The target is a RidA family protein. The site on it is a largely hydrophobic stretch of helix with acidic residues in and beside it, together with a neighboring loop.

Target sequence: MPAPQECRPHPAHHAVPSPPETHPTKRSRIVETKAFNPWSWQDQFDFSQAVEVSGVQRTVYCAGQISCDANGKSLYPGDMEAQFHRALDNLEQVLDRAGGLKLADVVRLNYYVTDVPAFLEAVPKVGARLQAAGCKPASTVLCVLGLAQPESMIGLEATACA

Starting binder, an 81-residue minibinder: SAQKARNRKTAADGFRILDVIVKFKAMTDSGEADNTGSIALWRFFLQNYVLALELSEDPEARASAQEIKDKYRARTGEDLN

Co-folded model of the target and the binder:
Amino acid sequence: MPAPQECRPHPAHHAVPSPPETHPTKRSRIVETKAFNPWSWQDQFDFSQAVEVSGVQRTVYCAGQISCDANGKSLYPGDMEAQFHRALDNLEQVLDRAGGLKLADVVRLNYYVTDVPAFLEAVPKVGARLQAAGCKPASTVLCVLGLAQPESMIGLEATACA
Amino acid sequence: SAQKARNRKTAADGFRILDVIVKFKAMTDSGEADNTGSIALWRFFLQNYVLALELSEDPEARASAQEIKDKYRARTGEDLN
Repeated sequence: MPAPQECRPHPAHHAVPSPPETHPTKRSRIVETKAFNPWSWQDQFDFSQAVEVSGVQRTVYCAGQISCDANGKSLYPGDMEAQFHRALDNLEQVLDRAGGLKLADVVRLNYYVTDVPAFLEAVPKVGARLQAAGCKPASTVLCVLGLAQPESMIGLEATACA
Repeated sequence: SAQKARNRKTAADGFRILDVIVKFKAMTDSGEADNTGSIALWRFFLQNYVLALELSEDPEARASAQEIKDKYRARTGEDLN
């Protein structure tokens, strides 16, 4: 669930140098992100209306992640919260394999769910995990008739930048 | 029809979202947890579900919308917008 308190402008009114340095002879490779929210109703949720990303060296498009083990066997049938956490675990493993990326590097996150009330009920706990990881992407939630595996209740499609 | 099936699913999910709001509001009101932000999210979705049902040409859908609003007030003490 997005953190509602993330509605403020960045501390651009502080005299702080930007951007941080990451390479000896060239502009920093630090990915810079800016959130743009033309209105505030989303401030109580864990997403931004738009995210600008600059300084990107790599973009990683992840395949949809569902609640399955390494052999593709479905886990936690009927349990949206457990499936949500497992799909995030799988996403983290994919990101790590793609050069040590983290959930904080995800700038776009699409949610495909088969049961919206169950998803909304799970959001407070799983949102806390996303907030703790610094994952504040532009997001879409779609209710779909089903996912590739019949028991899957949620699929996550992420794009990450470094 | 496909539209009646969609309306019935929207209504069923609306009642389930209402149940979620009531459960977590009780925890918030008692001081057991602070679910204020989550309740705002769930209320936002419920308002949109009710609006979709209210705008339907199907009298059954409109009746469901009214029932959700009535139960929301009865169970929470607040109007759903």

All structures and effects on binding here are a computer model's plausible estimates, and none has been measured.

At the start, binder helix 1 lays D13, R16 and I17 against target P117, and V20 and F24 against target E121. Salt bridges join binder R16 to target D115 and binder K23 to target E121. Binder helix 2 meets target L120 and P124, as well as the target's aromatic W41 and F45.

## Design 1

What happens when F44W enlarges an aromatic ring on binder helix 2?

Prediction: The design ranks about level with the start, which remains the best design so far. Binder F44 rests against target W41, whereas the tryptophan finds no steady partner, suggesting that this ring contact contributes little.

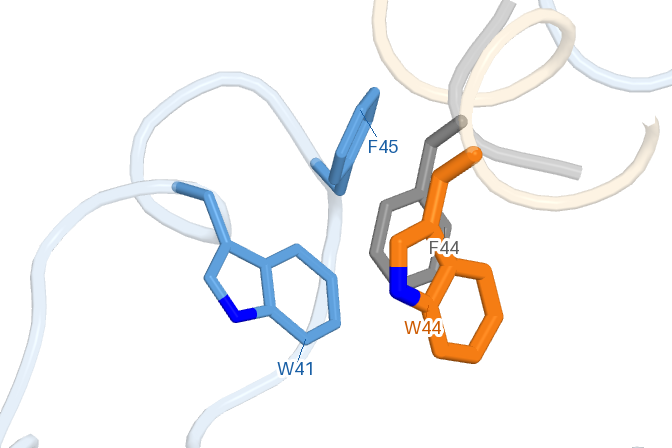
F44W is shown with the old side chain in gray, the new one in orange, and target W41 and F45 in blue. These views use one predicted model apiece and draw its polar contacts as dashes; the text follows the consensus of the predictions, so the two can differ.

## Design 2

How does V20I, on binder helix 1, compare with the start?

Prediction: It scores above the start and is carried forward. Valine lies against target E121; isoleucine keeps that contact and also reaches target P117. Its extra carbon probably helps by covering more of the nonpolar proline ring.

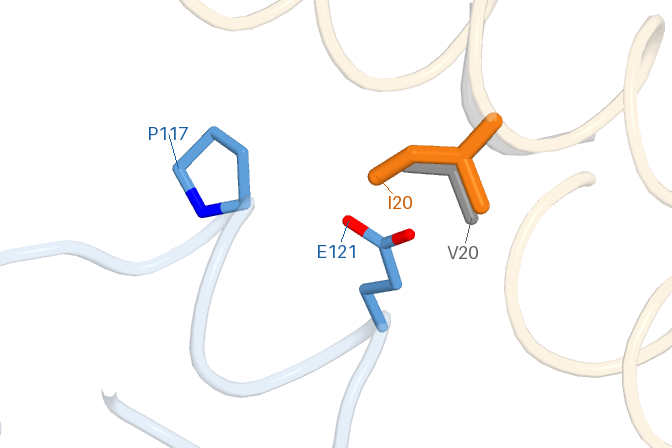
V20I appears beside target P117 and E121.

## Design 3

What does shortening a helix 2 side chain with L41A do?

Prediction: Computed binding holds steady, and the leucine stays. Binder L41 contacts target F45, while alanine meets both Q44 and F45 of the target. Elsewhere, binder S38 loses target P124, so the gain and loss may offset each other.

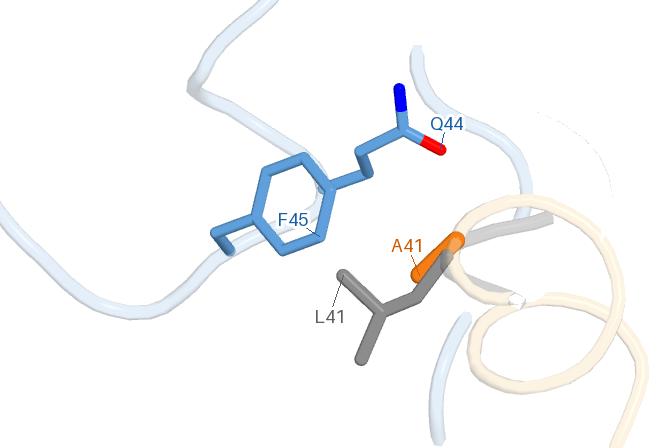
L41A is shown near target Q44 and F45, with the old binder laid onto the new pose.

## Design 4

How does A40I, which adds a branched side chain to helix 2, fare?

Prediction: The calculation disfavors it, and it is dropped. Alanine only grazes target Q44, whereas isoleucine sits against target F45. Binder L41 gains target L120 and binder F45 gains target V116, but binder S38 loses target P124. The helix may settle differently, though these contacts do not clearly explain the decline.

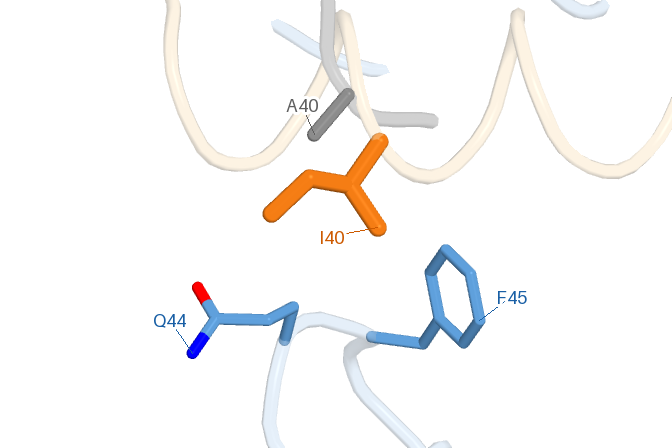
A40I is drawn with target Q44 and F45.

## Design 5

What is the effect of M27E+G37S+F44W, spread over helices 1 and 2?

Prediction: The combination ranks better than the best design so far, and all three changes are kept. Binder position 27 has no steady target contact as methionine or glutamate, and position 37 only brushes target Q44 as glycine or serine. Binder F44 has no steady partner in the V20I design, while W44 now lies against target W41.

That aromatic pairing could help, as could a more polar surface at 27 or a less flexible helix at 37. None can be given the credit, particularly since F44W alone makes no difference in the starting binder.

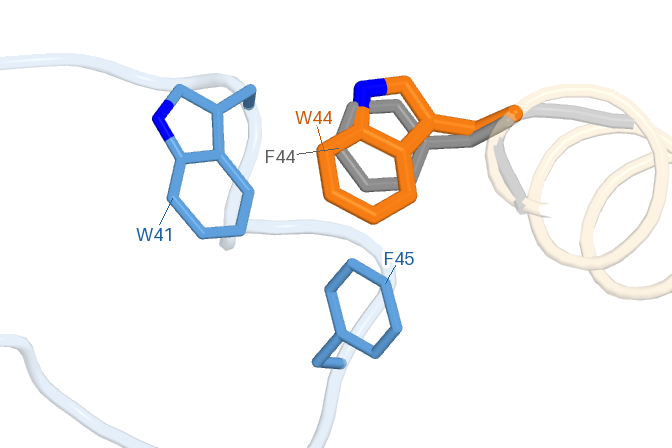
F44W is shown next to target W41 and F45.

## Design 6

What follows when W42A removes a large ring from helix 2?

Prediction: Computed binding goes up, making this the best design so far. Binder W42 hydrogen-bonds to the backbone of target L120 and presses on target L120 and P124; alanine hardly reaches L120. Its neighbors make new contacts, however: binder F24 with target P124, binder L41 with target L120, and binder F45 with target V116 in place of target F45. The tryptophan plausibly acts as a wedge, keeping these side chains from settling onto the target helix.

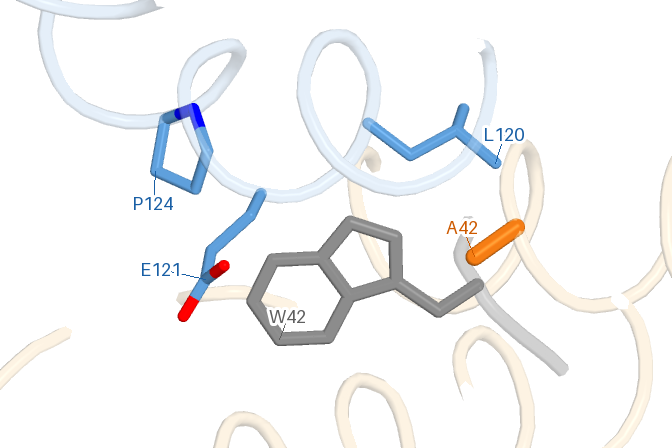
W42A appears with target L120, E121 and P124.

## Design 7

Does R73K, an exchange of positive residues on helix 3, matter?

Prediction: The ranking is essentially unchanged, and arginine stays. Neither side chain has a steady target contact, and the charge is preserved.

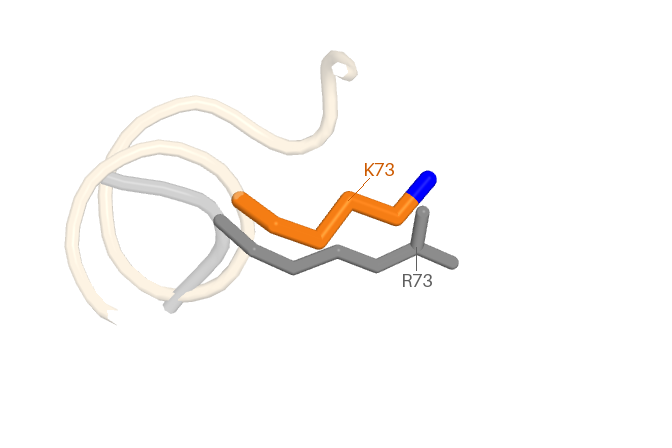
R73K is shown with no target residue close enough to draw.

## Design 8

What comes of making a binder loop residue hydrophobic with N35L?

Prediction: It scores about the same as the best design so far and is not adopted. Asparagine skims target P124, and leucine makes fuller contact with it. A nonpolar side chain suits proline, but an added contact need not improve predicted binding.

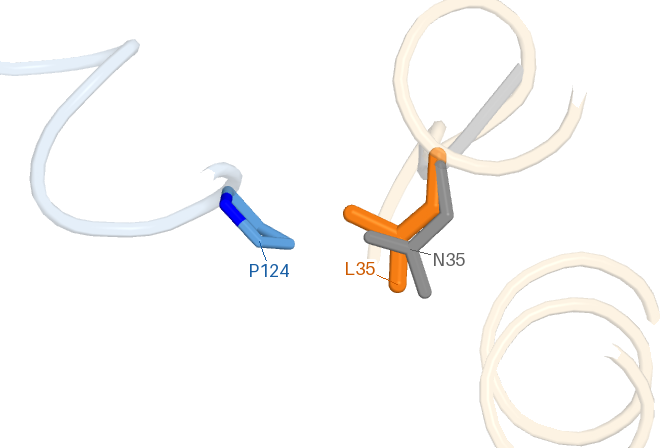
N35L is shown by target P124, with the old binder laid onto the new pose.

## Design 9

How does E57D, in another binder loop, compare?

Prediction: The calculation has no clear preference, so glutamate remains. The change shortens an acidic side chain, and neither version makes lasting contact with the target.

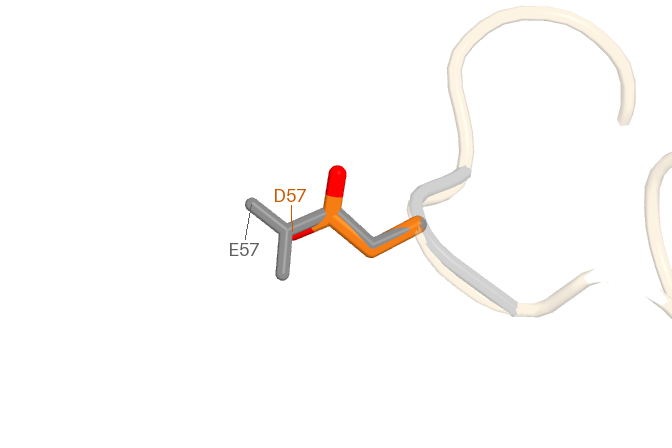
E57D is shown with the old binder laid onto the new pose and no target residue near enough to draw.

## Design 10

What does A42L do at its position on helix 2?

Prediction: It scores below the best design so far, and alanine is retained. Leucine contacts target L120 more fully than alanine does, but binder L41 loses L120 and binder F45 loses target V116. Both contacts are also missing just before W42A, which supports the inference that bulk here hinders the neighbors' packing.

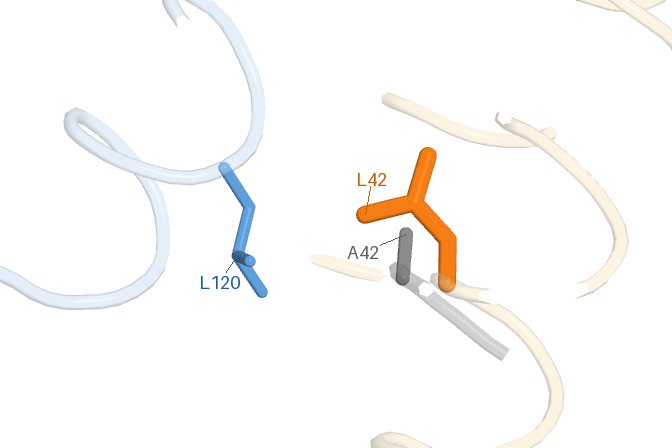
A42L is drawn beside target L120.

## Design 11

Where does N35F+S37P+L51A, altering helix 2 and the loop before it, rank?

Prediction: It comes out about even, and none of the changes is kept. Binder F35 rests on target P124, which asparagine only skims. Binder S37 lightly touches target Q44 and F45, and proline brushes only Q44. Binder position 51 has no steady target contact either way. Opposing effects could be hidden within the combination.

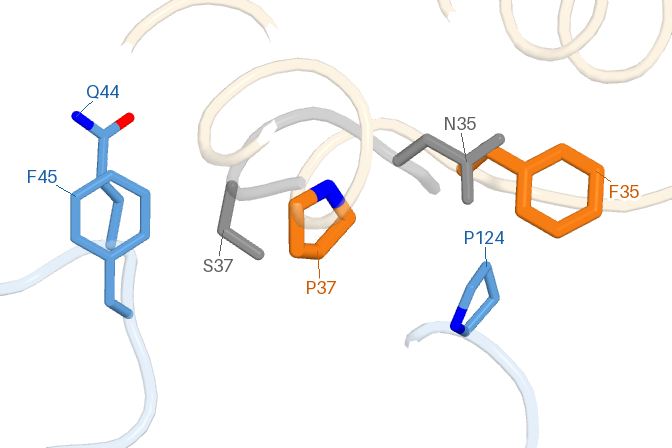
S37P and N35F appear with target Q44, F45 and P124.

## Design 12

What happens when F24K puts a positive charge on helix 1, near target E121?

Prediction: Computed binding goes down sharply, and phenylalanine stays. The ring of binder F24 lies against target E121 and P124, whereas lysine makes only glancing contact with those two and target L120. No salt bridge appears. The likely cost is the loss of a broad nonpolar face that covers the proline and the glutamate's carbon chain.

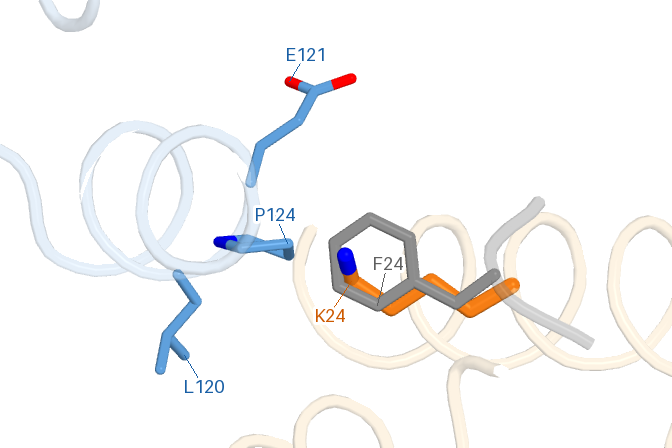
F24K is shown with target L120, E121 and P124.

## Design 13

How does S37P fare on its own?

Prediction: It is neither favored nor disfavored, so serine remains. Both residues just brush target Q44 and F45. Proline often fits in a helix's first turn, which may explain why it is tolerated this early in helix 2.

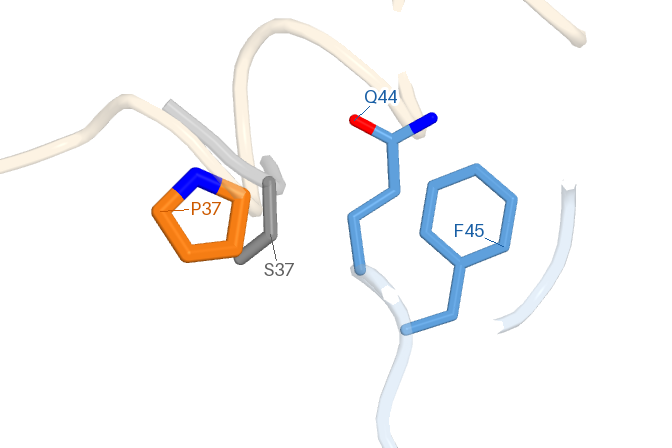
S37P is drawn near target Q44 and F45.

## Design 14

What does restoring the starting residue with S37G do?

Prediction: The design scores about level, and serine is again retained. Glycine keeps the faint contact with target Q44 and loses the one with target F45. Serine thus seems dispensable in this background, hinting that the gain in Design 5 owes more to its other changes.

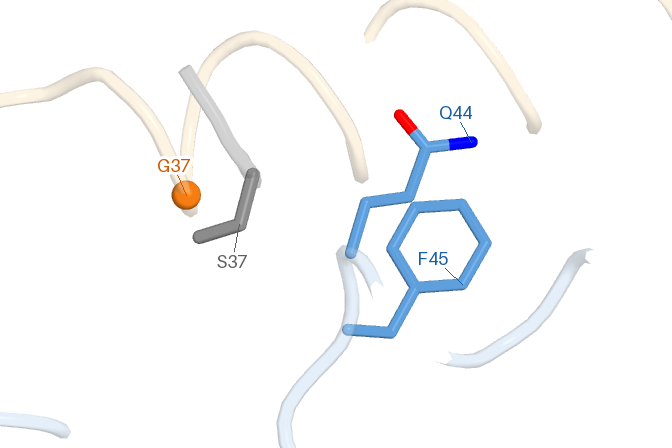
S37G appears beside target Q44 and F45.

## Design 15

What is the effect of N35M, which gives the binder loop a flexible nonpolar side chain?

Prediction: Computed binding stays about the same, and asparagine is kept. Like leucine and phenylalanine, methionine turns a light touch on target P124 into a fuller contact with no evident benefit.

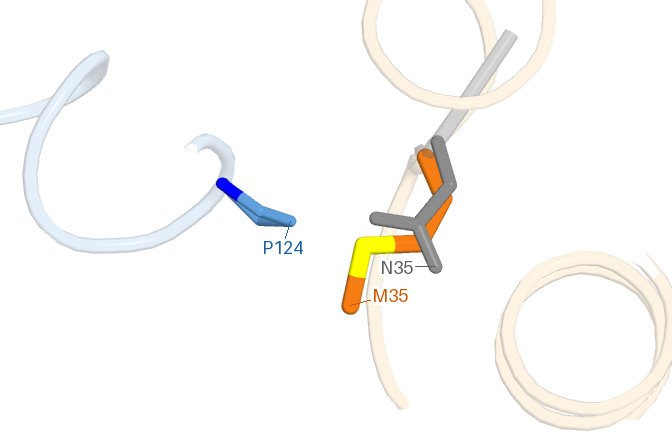
N35M is shown next to target P124.

## The final design

The best design overall is Design 6, which carries V20I+M27E+G37S+W42A+F44W. It ranks far better than the start, and its interface is predicted with confidence.

Final sequence: SAQKARNRKTAADGFRILDIIVKFKAETDSGEADNTSSIALARWFLQNYVLALELSEDPEARASAQEIKDKYRARTGEDLN

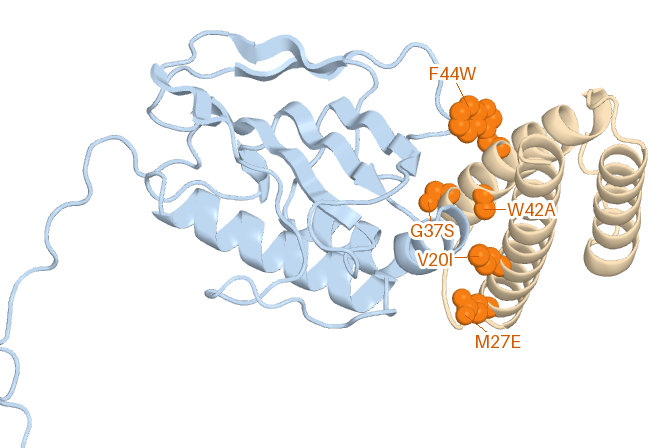
The whole final complex is shown with the target in pale blue, the binder in pale orange, and side chains that differ from the start as orange spheres.

## What this target wants

The predictions favor a close nonpolar fit along the target helix, accompanied by salt bridges from binder R16 to target D115 and binder K23 to target E121. On binder helix 1, D13, R16, I17 and I20 surround target P117, with isoleucine preferred to valine at 20, and the ring of F24 spans target E121 and P124. On helix 2, binder S38 meets target P124, binder L41 meets target L120, and binder F45 covers target V116 and L120. Of these binder positions, only 20, 24 and 41 are varied, and 41 tolerates alanine while W42 is present.

The calculation prefers a small residue at binder position 42, apparently so that its neighbors can reach the target. It disfavors leucine or tryptophan there, isoleucine at 40 and, most strongly, lysine at 24. The changes tried at binder positions 35, 37, 57 and 73 offer no clear gain in predicted binding on their own.